A methionine near the end of a helix, just ahead of a short loop, marked the site examined on a helix-turn-helix transcriptional regulator from Paenibacillus. The binder was a 63-residue minibinder. All structures and mutational effects were calculated, and none was measured in the laboratory.

Target sequence: MLSLLVESGPETPTLQRESRAEIYVEQVIDFIEMNFSQKITIEDIAHLIGLNRSYLCSLFKQQMNISIQDYLIRYRMDMAAKMLGSTDLSIGDIARSVGYADPLLFSKMFKKVKGASPKHYRSATALT

Starting binder: RRREDAQVLYAAIQSQVARGGPPADEKAARLAAEALERFGPEFFGESQLATIEEYAERYRRRQ

Each mutant was built from, and compared with, the best design so far, termed the baseline. All mutations were in the binder. The starting design could not be placed on the target with confidence.

Val8→Leu lengthened a hydrophobic side chain in helix 1 that had no assignable contacts. The mutation was predicted to impair binding. The placement remained uncertain, so no contact could explain the result.

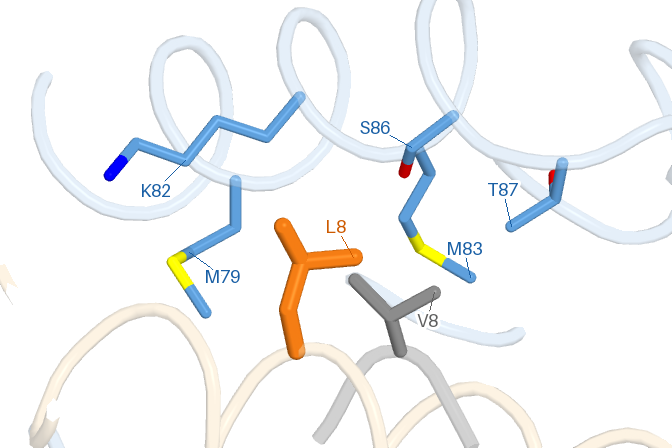
Val8→Leu is shown near target Met79, Lys82 and Met83, with the old side chain gray, the new one orange and target residues blue. Throughout, dashed lines are the polar contacts of just the one model drawn; the text counts only contacts that most of the models share.

Leu31→Phe put an aromatic ring in helix 2, at another position without known partners. Predicted affinity was essentially unchanged. No reliable binding mode emerged, and the starting design was kept.

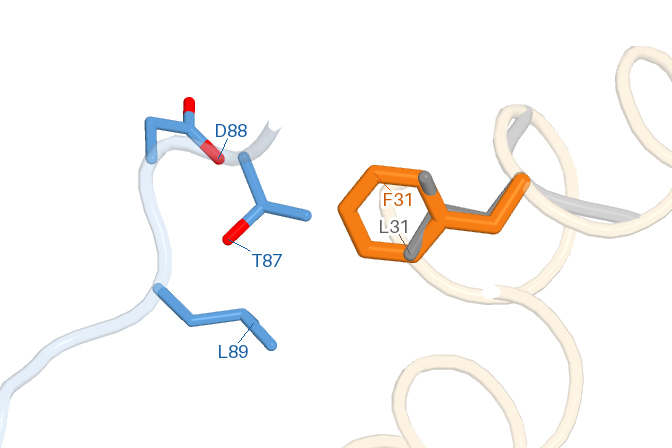
Leu31→Phe is shown on superposed binders near target Thr87, Asp88 and Leu89.

Asp5→Leu in helix 1 was combined with Phe44→Leu in a loop, where neither original residue had defined contacts. The calculation disfavored the pair. This mutant also lacked a dependable position, leaving the cause unresolved.

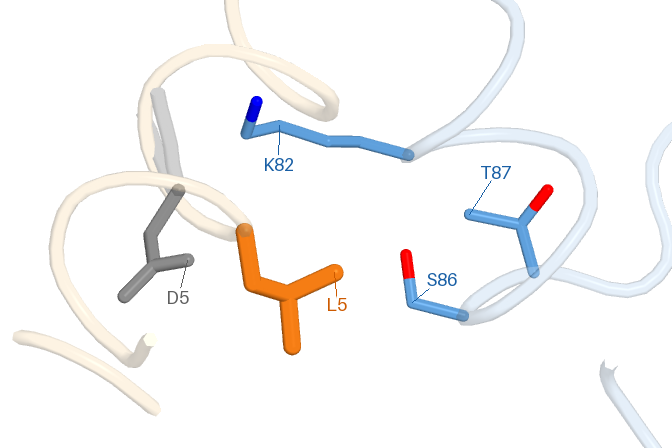
Asp5→Leu is shown near target Lys82, Ser86 and Thr87.

Ser15→Gly removed a small polar side chain, likewise without assigned partners, from helix 1. Predicted affinity was far higher, and the mutant became the baseline. The binder now docked confidently, with Gly15 lying lightly against target Asp93, Arg96 and Ser97. Glycine usually destabilizes a helix, but here the absence of a side chain probably let helix 1 approach the target closely.

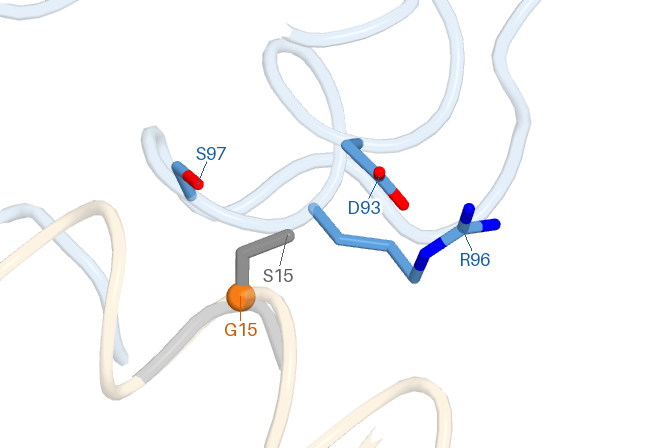
Ser15→Gly is shown on superposed binders beside target Asp93, Arg96 and Ser97.

Tyr10→Ser and Gly15→Leu were introduced together in helix 1. Tyr10 had grazed target Ser37, and Gly15 had faced target Asp93, Arg96 and Ser97. The pair was predicted to impair binding severely. The docking became unreliable, plausibly because leucine crowded the target, although loss of the tyrosine could also have contributed.

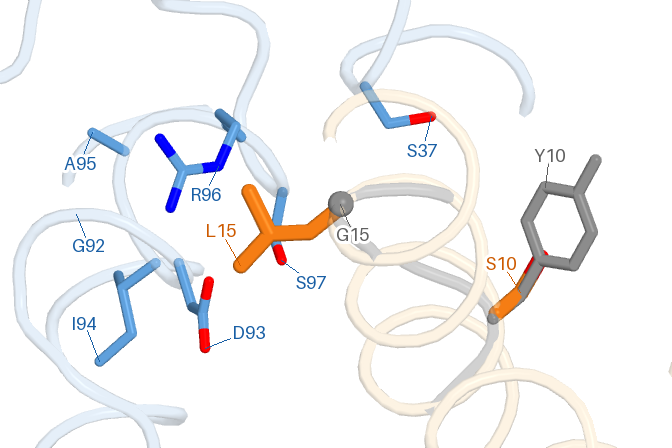
Gly15→Leu and Tyr10→Ser are overlaid on the earlier complex, near target Ser37, Asp93, Arg96 and Ser97.

Gly15→Trp alone placed a large ring system where glycine had skimmed the same three target residues. The calculation strongly disfavored it, and no credible complex remained. Taken with the serine and leucine results, this suggested that position 15 had little room for any side chain.

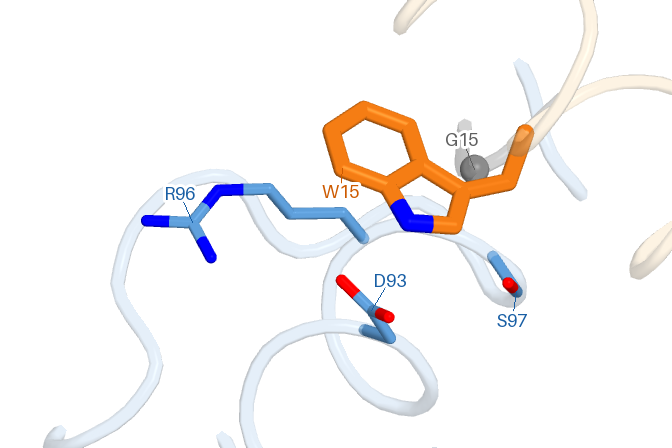
Gly15→Trp is shown beside target Asp93, Arg96 and Ser97.

Ala12→Phe enlarged a helix 1 residue in slight contact with target Met83, Leu89 and Ser97. Predicted affinity was far lower, and the binder lost its defined position. Although the methionine and leucine offered a hydrophobic surface, the ring was probably too large for the space above them.

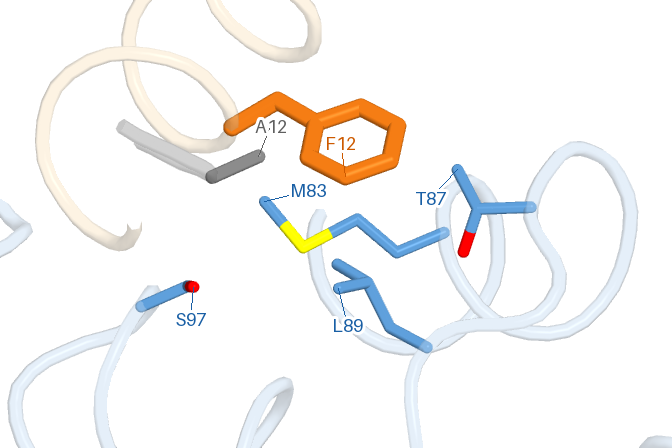
Ala12→Phe is shown near target Met83, Leu89 and Ser97.

Glu4→Leu replaced a helix 1 residue that had packed against target Met79 and Lys82 and formed a salt bridge with the lysine. The mutation was predicted to impair binding. Leucine retained the packing but could not pair with the positive charge, which likely accounted for the loss.

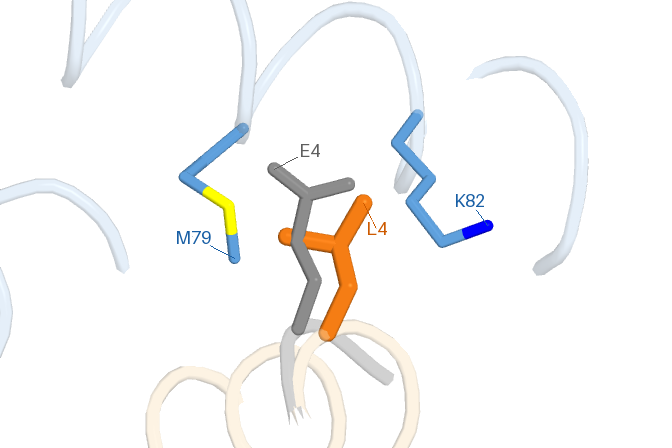
Glu4→Leu is shown with target Met79 and Lys82.

Arg19→Leu in helix 1 was paired with Lys27→Tyr in helix 2. Arg19 had formed a salt bridge with target Asp93 and rested on target Arg96 despite their like charges, while Lys27 had brushed target Leu89. Predicted affinity was lower. Leu19 still packed on Arg96 and Tyr27 settled against Leu89; elsewhere, binder Val8 gained packing on target Met83 and binder Glu4 lost it on target Met79. The missing salt bridge may have outweighed both the new packing and the relief of repulsion, but the mutations were not separated.

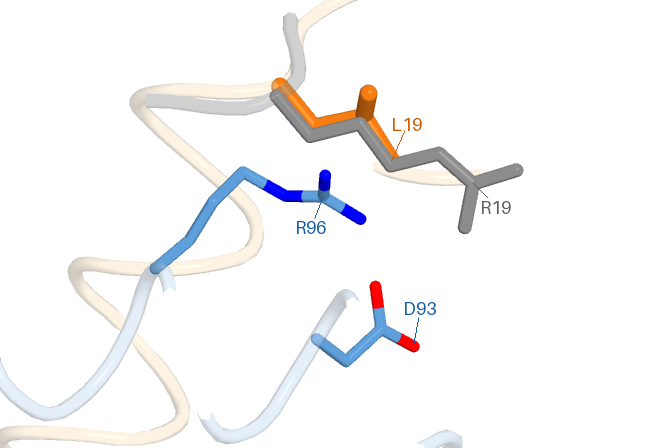
Arg19→Leu is shown with target Asp93 and Arg96.

Gln7→Ser and Ala18→Pro both altered helix 1, where Gln7 had lain against target Met34 and Ala18 had only just reached target Arg96. This mutant was heavily disfavored by the calculation and could not be docked with confidence. Proline may have distorted the helix, and serine may have been too short to cover the methionine.

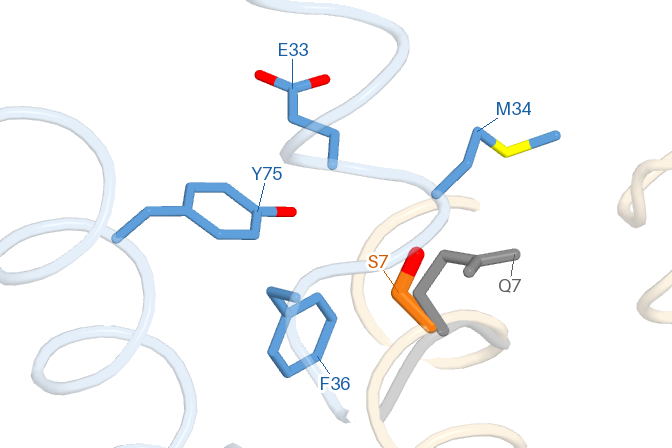
Gln7→Ser is shown near target Glu33, Met34, Phe36 and Tyr75.

Glu4→Leu was next combined with Lys27→His. Glu4 had contacted target Met79 and paired with target Lys82, and Lys27 had made marginal contact with target Leu89. The combination was predicted to impair binding. Leu4 kept the packing, His27 remained peripheral, and binder Ala11, Gln14 and Gln48 gained packing on target Met83, Ser37 and Met34, respectively. These additions apparently did not make up for the lost salt bridge.

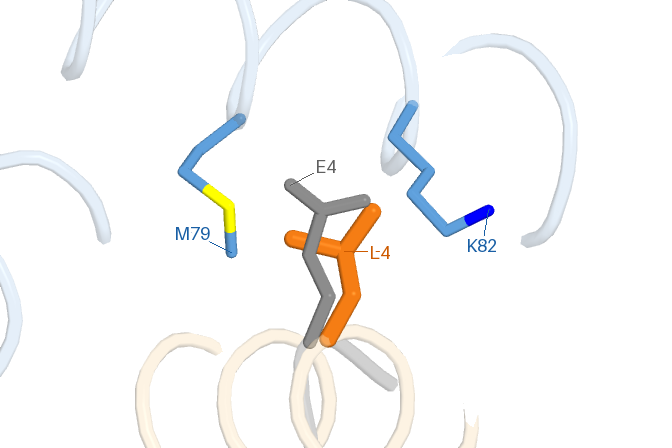
Glu4→Leu is shown in the double mutant with target Met79 and Lys82.

Ala12→Ser added a hydroxyl to the residue that had lightly touched target Met83, Leu89 and Ser97. Predicted affinity fell sharply, and the placement became uncertain. Since serine is small, the likely problem was a polar group against a largely hydrophobic patch, perhaps compounded by its weaker helix preference.

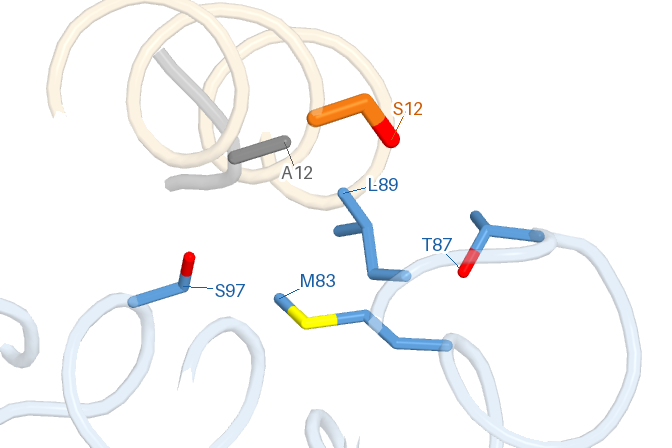
Ala12→Ser is shown near target Met83, Leu89 and Ser97.

Gln7→Asn shortened by one methylene the side chain that had packed on target Met34. The calculation disfavored the change. Asn7 made only glancing contact with target Glu33, Met34, Phe36 and Tyr75, suggesting that the extra reach of glutamine mattered.

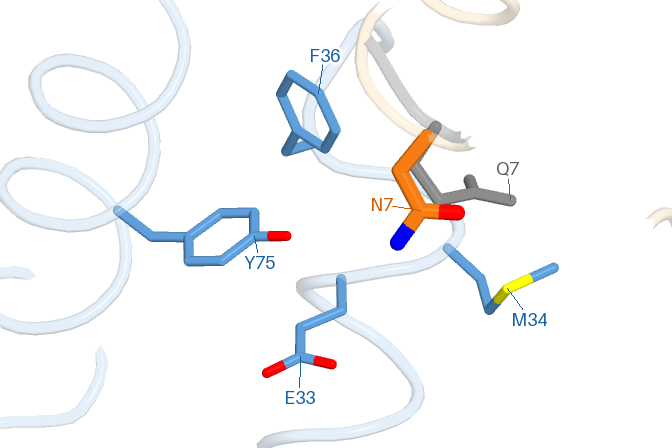
Gln7→Asn is shown near target Glu33, Met34, Phe36 and Tyr75.

Asp5→Met replaced a helix 1 carboxylate that had formed a salt bridge with target Lys82. Predicted affinity was lower. The methionine merely brushed target Ser86, while binder Val8 gained packing on target Met83 and binder Glu4 lost it on target Met79. An ion pair had apparently been traded for little hydrophobic contact.

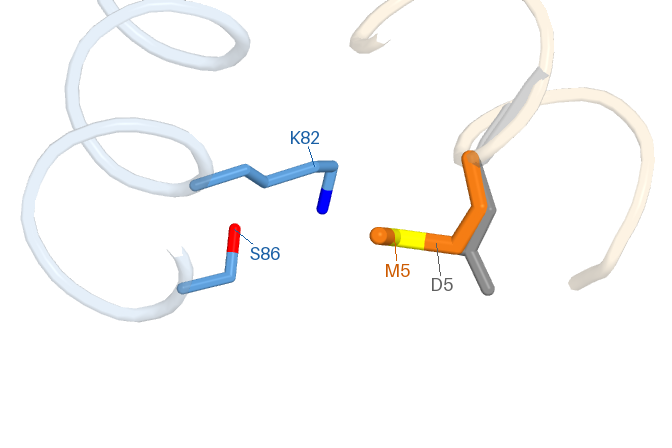
Asp5→Met is shown near target Lys82 and Ser86.

Gly45→Leu added a side chain to a loop position that had been in faint contact with target Met34. The mutation was predicted to improve binding and joined Gly15 in the baseline. Leu45 packed against the methionine, probably burying more of its nonpolar surface. Unlike Gly15, this glycine appeared to have had usable space beside it.

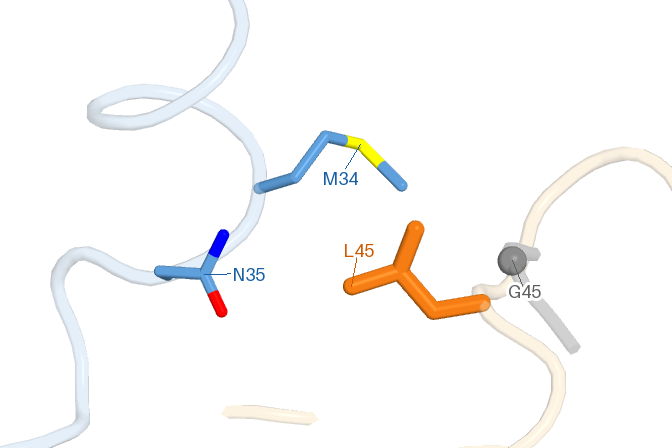
Gly45→Leu is shown with target Met34 and Asn35.

Ala12→Val was combined with Ser47→Arg in helix 3. Ala12 had sat loosely against target Met83, Leu89 and Ser97, and Ser47 had made no persistent contact. The calculation favored the pair, and both were carried forward. Val12 packed on Met83 and Leu89, and Arg47 hydrogen-bonded to target Asn35. Valine plausibly fitted by being nonpolar, unlike serine, and compact, unlike phenylalanine, but the gain could not be assigned to either mutation alone.

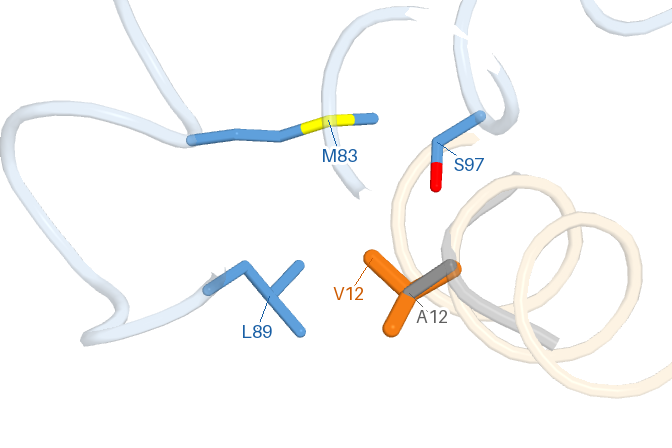
Ala12→Val is shown with target Met83, Leu89 and Ser97.

Arg1→Ser at the N-terminus was paired with Val8→Leu. Arg1 had no lasting target contact, whereas Val8 now packed on target Met83. Predicted affinity was higher, and the mutant became the baseline. Ser1 stayed free of the target, while Leu8 reached target Met79 and Lys82 as well as Met83. Binder Glu4 gained packing on Lys82, and binder Asp5 lost its salt bridge to that residue. Val8→Leu had been disfavored in the starting design, so its wider reach may have helped only once helix 1 was seated, although an effect of Ser1 could not be excluded.

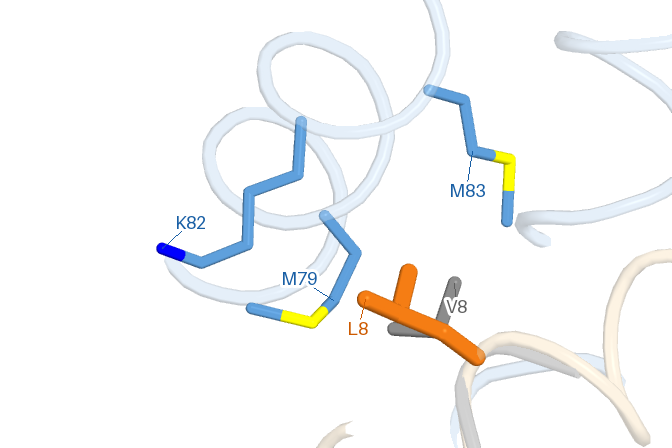
Val8→Leu is shown with target Met79, Lys82 and Met83.

This mutant was the best design overall. It carried Arg1→Ser, Val8→Leu, Ala12→Val, Ser15→Gly, Gly45→Leu and Ser47→Arg, had a confidently modelled interface, and far exceeded the start in predicted affinity.

Final binder: SRREDAQLLYAVIQGQVARGGPPADEKAARLAAEALERFGPEFFLERQLATIEEYAERYRRRQ

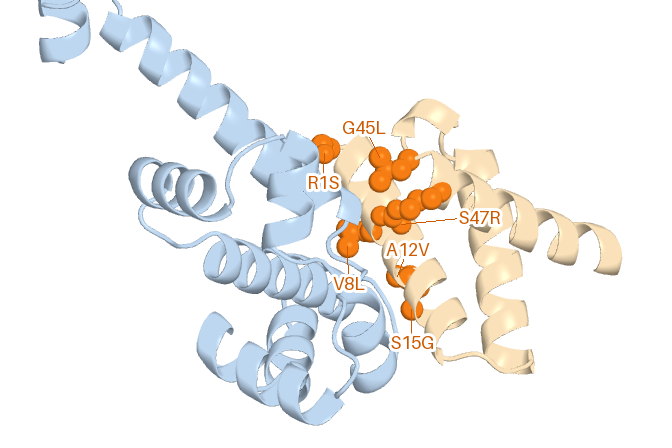
The whole final complex is shown with the target pale blue, the binder pale orange and side chains differing from the start as orange spheres.

Overall, the predictions favored an interface carried by binder helix 1, with glycine at position 15 facing target Asp93, Arg96 and Ser97. They favored aliphatic side chains of matched size, Leu8 and Val12, over target Met79, Met83 and Leu89, with binder Ala11 packing on target Phe36 and making a backbone hydrogen bond to target Ser97. Target Met34 was covered by binder Arg3, Gln7 and Leu45, while binder Gln48 hydrogen-bonded to its backbone and Arg47 to neighboring target Asn35. Complementary polar groups lined the edges: binder Glu4 paired with target Lys82, binder Arg3 with target Asp30, and binder Gln16 and Arg19 with target Asp93.

The calculations disfavored the side chains tried at position 15, an aromatic or polar residue at 12, a shorter residue at 7, and hydrophobic replacement of the acids facing target Lys82. Losing Arg19 and placing proline in helix 1 also appeared unfavorable, although each was tested only alongside another mutation.